The target is a repeat protein (TIGR04076 family) from Alphaproteobacteria.

Target sequence: MTIPNRPPISDCEIHAVVTRSFHCANHIRVGETFVFDIEGRLLPHRSSANLCLGIVAKLQPALLLAQDRIAEGLHPISANFHTFDCFDTGIDHGGTGKVYVEMVLVDPRTGERVEPWPQSE

Starting nanobody, numbered sequentially along the chain: QVQLQESGGGLVQPGGSLRLSCAASGFTVDDDLMSWVRQAPGEGREWVSSIQPGRGTTYYADSVKGRFTIARDNVKNTLYLLMDSLKSDDTAVYYCARRSYRNPSEKSWGQGTQVTVSS

Computed backbone of the complex, before any changes:
């Protein structure tokens, strides 16, 4: 499928996609998502992962950074700061499990990732 | 096994109407992102319309807003595209597409149905 022309940033969503999950007590699984609107509000009805404050709270810096990047005309997702883990220390260190996520920009009409565009020199 | 079967295409005069159907199996149409995509002769595929899982937020390409309506019937497990005020520019093969809500890398396509708008 050919993806439509790049949507306006205001129409996009920010997804945290679960890339790894080890014994998560909230039963969050690889491939599930936490979905945010472009303003950084969590959309529970659009999210396939169970709500977990231990991971969602860790995403606030990325969501704040996305707002600043949008204001500068940049792709909202930083190449350097787009992967996160939850607050839990993991079962091997006295916790209850651990999950990891990758932050991506998504066109909600198609579900396709909106890739970083080339920047001018 | 996920399968999508489109039907309802045909030849219609400008200003006419058609209803496309996409019979789905292997998943529930209410659970996943469902889309219509079209391909005109000699062109790439163009996204037409989508309906989100659950609450069913709908989206339309600017070229079809106000003329096309996407809908689903969970009893028949079928996606529809109601096309009104058809134009020659709407001539294309129309494909039903599905993206899994639980695993967005999982995508499925139908084989397409031809819509021809000609006087």
């Amino acid at each position: 499928m050919t993806i439509p022309n790049r949507p306006p940033i205001s129409d996009c969503e920010i997804h945290a996609v679960v890339t790894r999950s080890f014994h998560c007590a909230n039963h969050i699984r690889v491939g599930e998502t936490f979905v945010f609107d472009i303003e950084g509000r969590l959309l529970p009805h659009r999210s396939s992962a169970n709500l977990c404050l231990g991971i969602v709270a860790k995403l606030q810096p990325a969501l704040l950074l996305a707002q600043d990047r949008i204001a500068e005309g940049l792709h909202p997702i930083s190449a350097n700061f787009h992967t996160f883990d939850c607050f839990d220390t993991g079962i091997d260190h006295g916790g209850t499990g651990k999950v990891y996520v990758e932050m991506v920009l998504v066109d909600p009409r198609t579900g396709e990732r909106v890739e970083p565009w080339p920047q001018s020199e | 096994q996920v399968q999508l079967q489109e039907s309802g295409g045909g030849l219609v005069q400008p200003g006419g109407s058609l209803r496309l159907s996409c019979a789905a199996s292997g998943f529930t149409v209410d659970d996943d992102l469902m889309s219509w995509v079209r391909q005109a002769p000699g062109e790439g595929r163009e996204w037409v319309s989508s309906i989100q899982p659950g609450r069913g937020t709908t989206y339309y390409a600017d070229s079809v807003k106000g003329r096309f309506t996407i809908a689903r019937d969970n009893v028949k497990n079928t996606l529809y595209l109601l096309m009104d005020s058809l134009k020659s520019d709407d001539t294309a093969v129309y494909y039903c597409a599905r993206r899994s809500y639980r695993n967005p890398s999982e995508k499925s396509w139908g084989q397409g149905t031809q819509v021809t708008v000609s006087s």

All structures and outcomes here were computed rather than measured, so real binding may differ.

The first design, Arg55Gly + Tyr101Pro, was strongly disfavored by the calculation. In the starting nanobody, CDR2 Arg55 lay against target His45, while CDR3 Tyr101 covered target Arg46, Ser47 and Ser48 and hydrogen-bonded to the serines' backbone. The mutant could not be placed reliably. Proline may have distorted CDR3, but the two mutations were not separated.

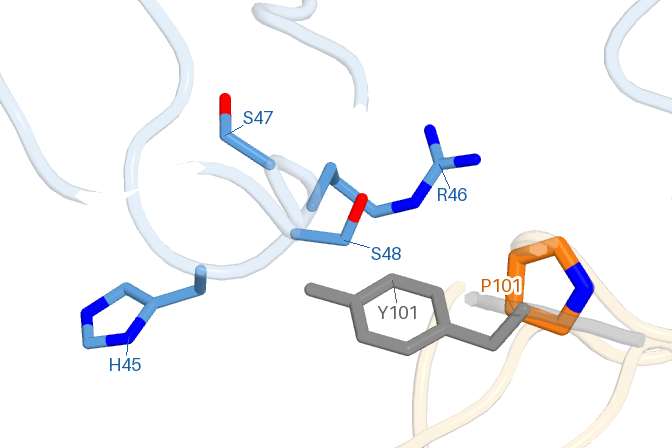
Tyr101Pro, with the old side chain in gray, the new one in orange, and target His45, Arg46, Ser47 and Ser48 in blue. Throughout, dashed lines are the polar contacts of just the one model drawn; the discussion ignores those that don't recur across predictions.

Arg99Tyr + Arg102Lys, both in CDR3, greatly reduced predicted binding relative to the start. Arg99 had formed a salt bridge with target Glu112 and Arg102 with target Glu32, and each had hydrogen-bonded to the target backbone. No dependable binding mode emerged, and either mutation could have been responsible.

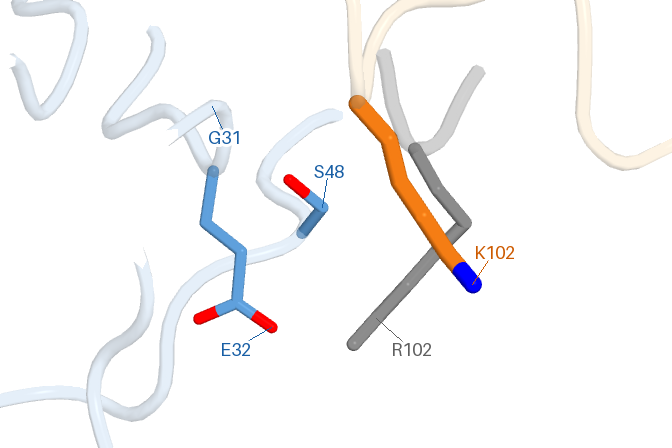
Arg102Lys beside target Gly31, Glu32 and Ser48.

Pro104Arg in CDR3 outperformed the start in silico and became the best design so far. Proline had only grazed target Gly31 and Thr33. Arginine rested against target Val17 and Thr33, bonded to the Gly111 backbone, and made a main-chain hydrogen bond with Gly31. Proline lacks a backbone NH, so replacing it plausibly let the loop pair with this target strand.

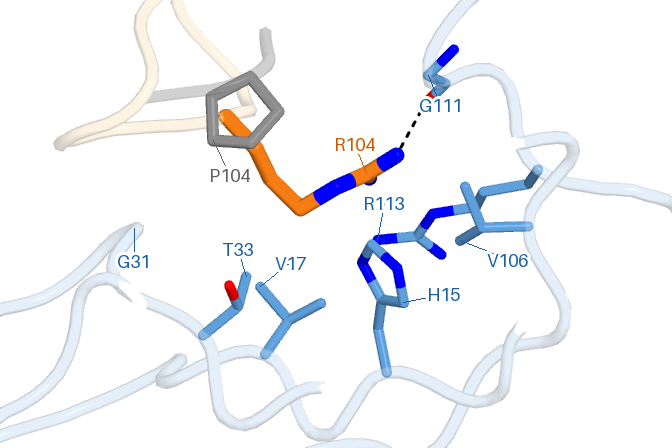
Pro104Arg with target Val17, Gly31, Thr33 and Gly111.

On that background, Arg55Gly + Tyr101His improved predicted binding, and both mutations were carried forward. Gly55 gave up the contacts with target His45. His101 lost tyrosine's hydrogen bond to target Ser47 but still lay against Ser47 and Ser48, its backbone bonded to the latter. These contacts do not explain the gain, and neither mutation can be credited alone.

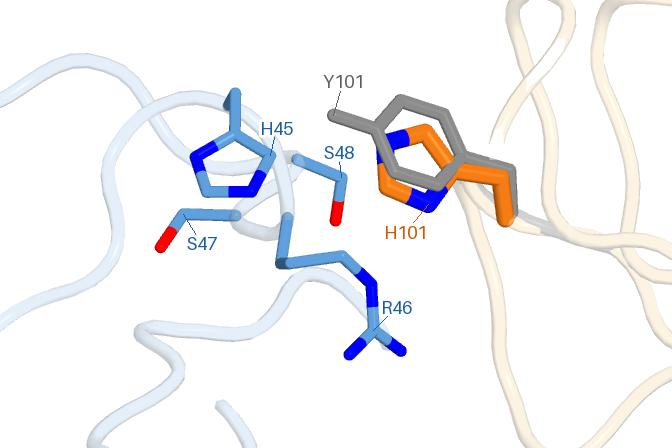
Tyr101His alongside target His45, Arg46, Ser47 and Ser48.

Arg99Leu was expected to be a weaker binder than the best design so far. Leucine stayed against target Gly111 but lost the salt bridge to Glu112 and the hydrogen bond to the Thr110 backbone, suggesting that arginine's charged tip mattered here.

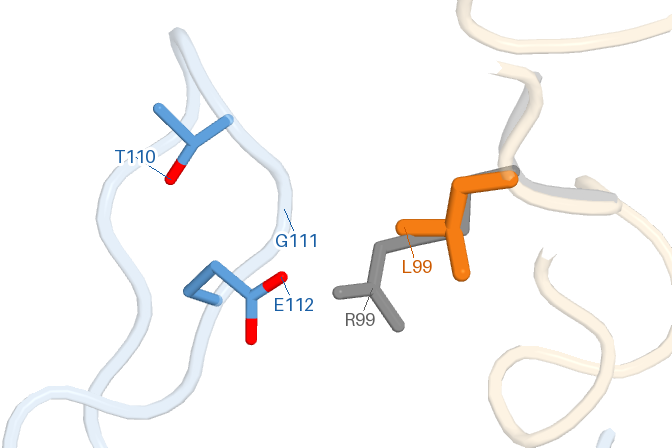
Arg99Leu near target Thr110, Gly111 and Glu112.

In CDR2, Tyr59Gln underperformed in silico. Tyrosine had leaned on target Pro108 and Arg109, whereas glutamine reached only Arg109. Aromatic rings stack well against proline, which may be what glutamine could not replace.

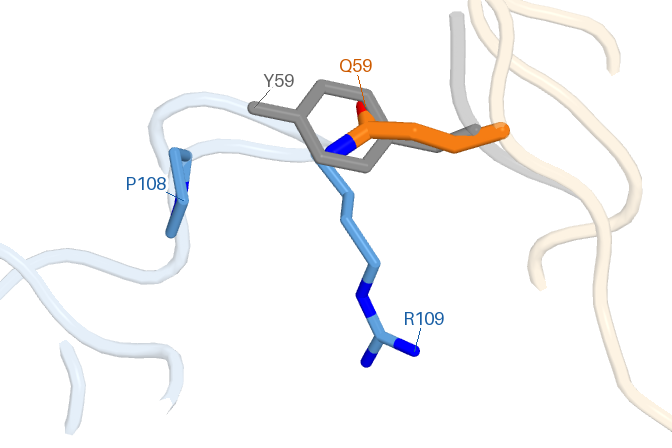
Tyr59Gln with target Pro108 and Arg109.

Tyr59Pro was also disfavored by the calculation. Proline held no lasting contact with target Pro108 or Arg109, and framework Arg45 lost its main-chain hydrogen bond with target Thr2. This again pointed to a role for the tyrosine ring.

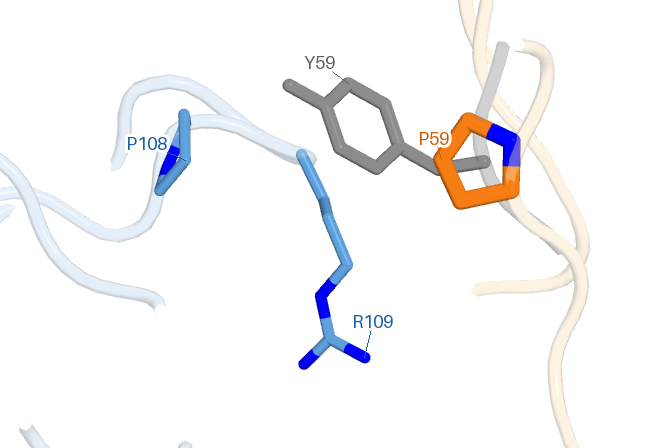
Tyr59Pro with target Pro108 and Arg109.

His101Asp was predicted to destabilize the complex severely. The backbone bond to target Ser48 survived, but the packing against Ser47 and Ser48 did not. Binder Arg104 also left target Val17 and, despite gaining hydrogen bonds, ended up near the like-charged target Arg46. The short carboxylate seems to have covered the serines poorly and unsettled the loop.

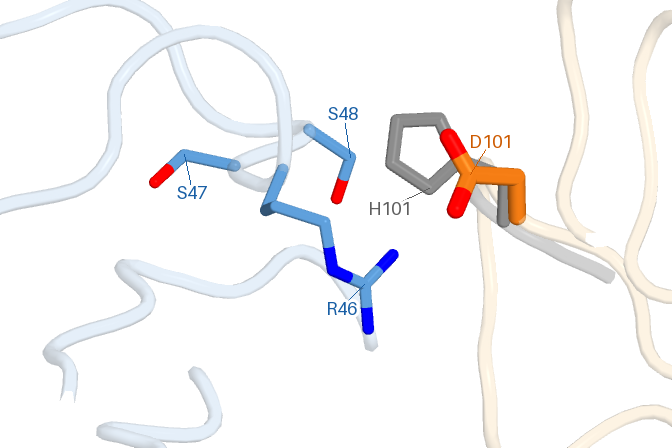
His101Asp beside target Arg46, Ser47 and Ser48.

With Lys107His in CDR3, predicted binding was sharply reduced. Lysine had made a salt bridge with target Glu112, which histidine scarcely reached. Being shorter and mostly neutral, histidine was probably a poor partner for that carboxylate.

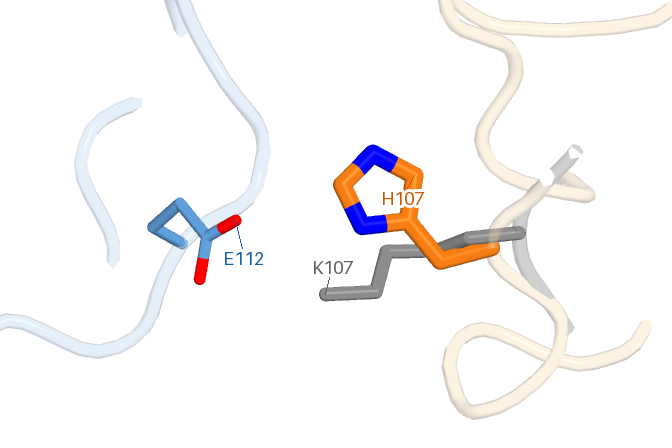
Lys107His and target Glu112.

His101Leu underperformed the best design so far in silico. Leucine retained the backbone bond and packing at target Ser48 but lost Ser47, hinting that a flat ring spans the serines better than a branched aliphatic group.

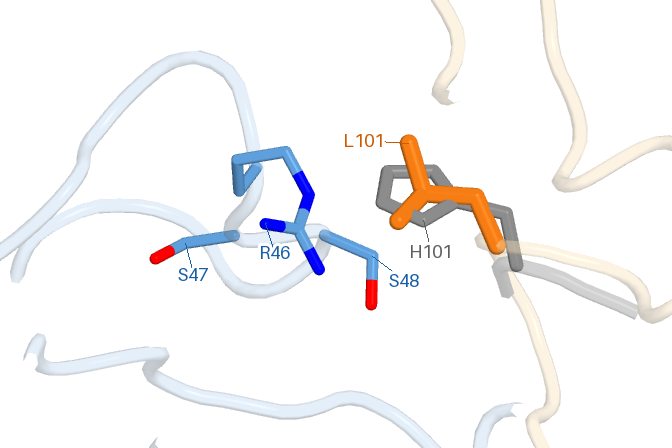
His101Leu near target Arg46, Ser47 and Ser48.

The CDR1 mutation Leu33Ser was expected to give a much weaker binder. Leucine had sat against target Thr110, while serine found no steady partner. The nanobody shifted on the target, and its Arg99 lost the bond to the Thr110 backbone. Leucine's nonpolar bulk likely helped hold the binder in position.

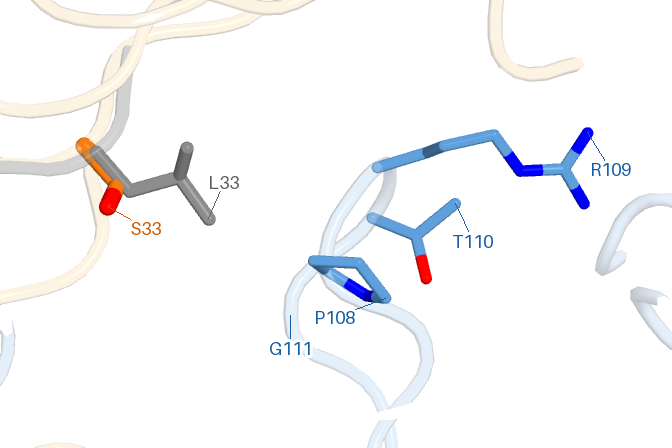
Leu33Ser with target Pro108, Arg109, Thr110 and Gly111.

The calculation heavily disfavored His101Pro. Where histidine had engaged target Ser47 and Ser48, there was now no trustworthy bound arrangement. This echoed the first design, but with proline as the only change. Its rigid ring and missing NH may be incompatible with the backbone bond to Ser48.

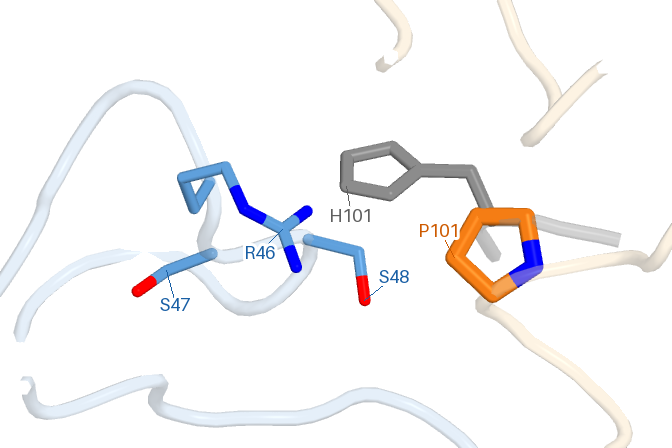
His101Pro alongside target Arg46, Ser47 and Ser48.

Ser35Asn in CDR1 reduced predicted binding. Serine had been at the fringe of target Arg109, and asparagine only brushed Arg109 and Thr110. Such faint contacts leave the result unexplained.

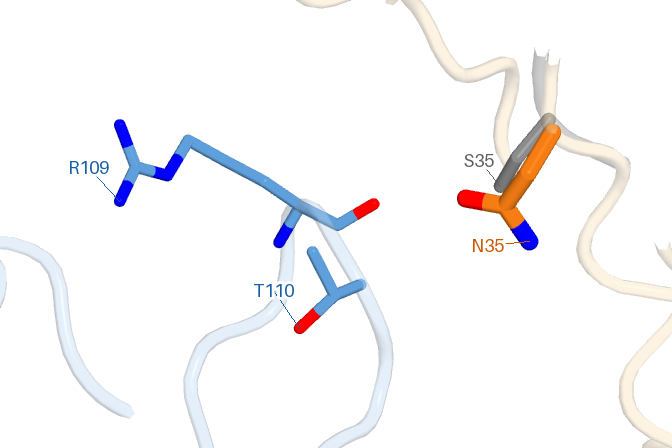
Ser35Asn near target Arg109 and Thr110.

His101Ile was predicted to destabilize the complex. Isoleucine preserved the backbone bond to target Ser48 but no longer nestled against Ser47 or Ser48. Binder Arg45, Arg104 and Trp109 also lost contacts with target Thr2, Thr33 and Met1, respectively. As with leucine, hydrophobicity appeared to be no substitute for the ring's shape.

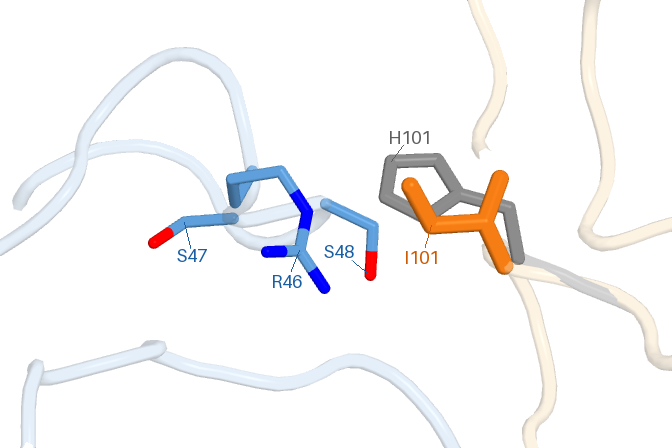
His101Ile with target Arg46, Ser47 and Ser48.

Gln52Tyr in CDR2 left predicted binding essentially unchanged and was not kept. Tyrosine reproduced glutamine's hydrogen bonds to target Arg46 and the Pro108 backbone and added packing against both residues. However, binder Leu33 lost its contact with target Thr110, and Arg99 let go of Thr110 and Gly111, so gains and losses may have cancelled.

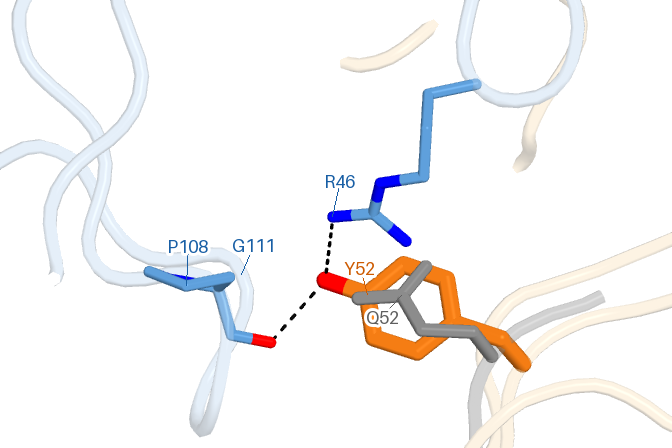
Gln52Tyr among target Arg46, Pro108 and Gly111.

Ser105Phe in CDR3 was favored by the calculation and became the best design so far. Serine had made no persistent contact, whereas phenylalanine settled onto target Val17, Val30 and Gly31. Covering this nonpolar patch is the likely reason, though a close approach between binder Arg102 and the like-charged target Arg29 also disappeared.

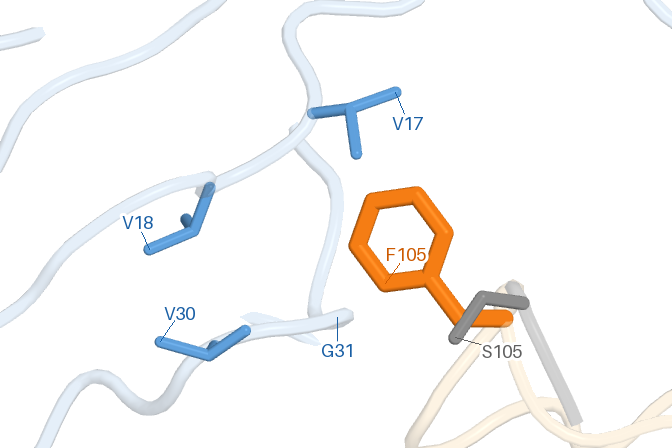
Ser105Phe beside target Val17, Val18, Val30 and Gly31.

Phe105Arg underperformed that design in silico by a wide margin. The packing against target Val17, Val30 and Gly31 gave way to glancing contact with Thr19 and Val30. A long charged side chain apparently could not do the ring's job on this hydrophobic surface.

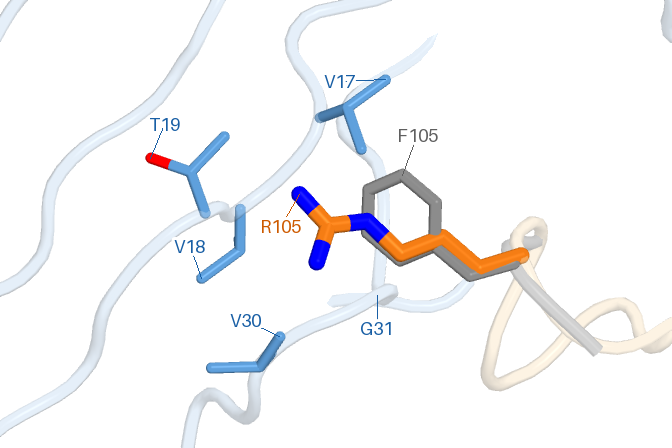
Phe105Arg beside target Val17, Thr19, Val30 and Gly31.

Ser35Met + Arg104Thr was predicted to stabilize the complex, and both mutations were kept. Unlike the marginal serine, Met35 pressed against target Thr110. Thr104 dropped arginine's bond to target Gly111 but retained the packing with Val17 and Thr33 and the main-chain bond with Gly31. Elsewhere, binder Val37 met target Met1, Ser50 gained packing with target Arg109, and Trp47 formed a main-chain bond with target Thr2. The fit may have tightened overall, but each mutation's share is unknown.

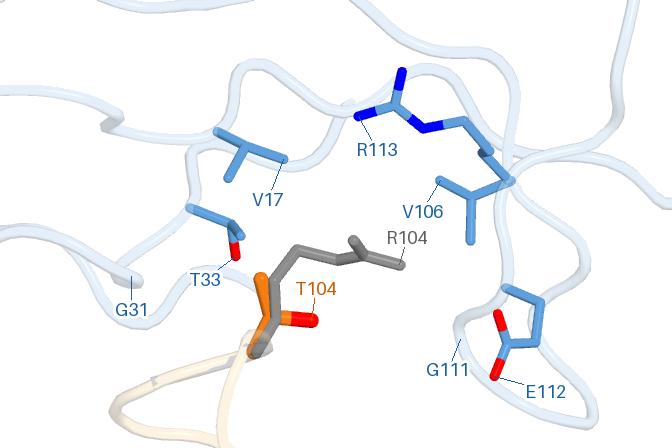
Arg104Thr with target Val17, Gly31, Thr33 and Gly111.

After Arg102Phe, predicted binding was about the same, so arginine stayed. The salt bridge to target Glu32 and the bond to the Ser48 backbone were replaced by light touches on Val30, Gly31, Glu32 and Ser48, and the framework's main-chain pairing with target Thr2 was lost. The contacts do not show why this cost so little.

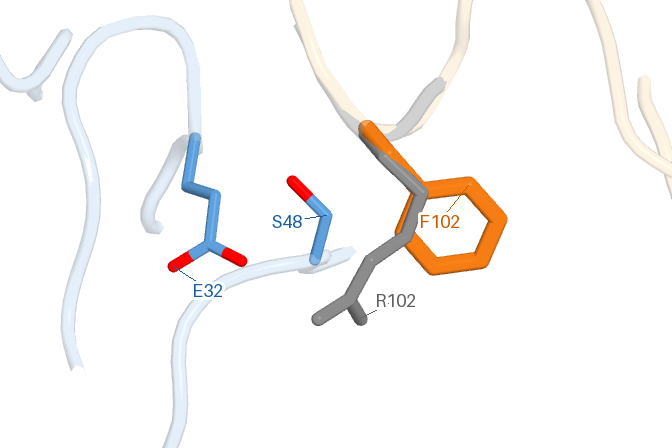
Arg102Phe near target Glu32 and Ser48.

The best design overall carried Ser35Met + Arg55Gly + Tyr101His + Pro104Thr + Ser105Phe. It far outperformed the starting nanobody in silico, and its interface was predicted with confidence.

Final sequence: QVQLQESGGGLVQPGGSLRLSCAASGFTVDDDLMMWVRQAPGEGREWVSSIQPGGGTTYYADSVKGRFTIARDNVKNTLYLLMDSLKSDDTAVYYCARRSHRNTFEKSWGQGTQVTVSS

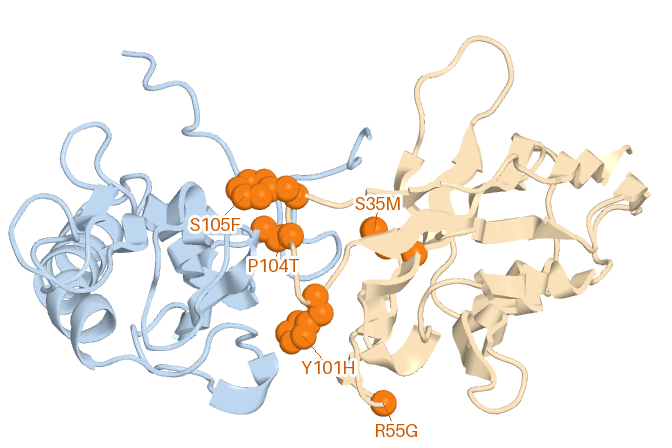
The final complex, with the target in pale blue, the binder in pale orange and side chains that differ from the start as orange spheres.

Against this target, the predictions favor a binder that surrounds the loop from Pro108 to Glu112. That means an aromatic ring at binder position 59 for target Pro108 and Arg109, nonpolar bulk at 33 for Thr110, and long cationic side chains at 99 and 107 for Glu112. Methionine at 35 also meets Thr110, though it was tested only in a pair. Framework Val37, Arg45, Trp47 and Trp109 engage the target's N-terminus.

In CDR3, they favor a flat ring such as histidine at 101 against target Ser47 and Ser48, a residue at 104 whose backbone can bond with Gly31, as threonine and arginine both did, and a hydrophobic ring at 105 over Val17 and Val30. Binder positions 52 and 102 each tolerated an aromatic replacement, and Arg55 appeared dispensable. The calculations argue against proline at 59, 101 or 104, acidic or aliphatic residues at 101, serine at 33, asparagine at 35, glutamine at 59, arginine at 105, and removing either positive charge facing target Glu112.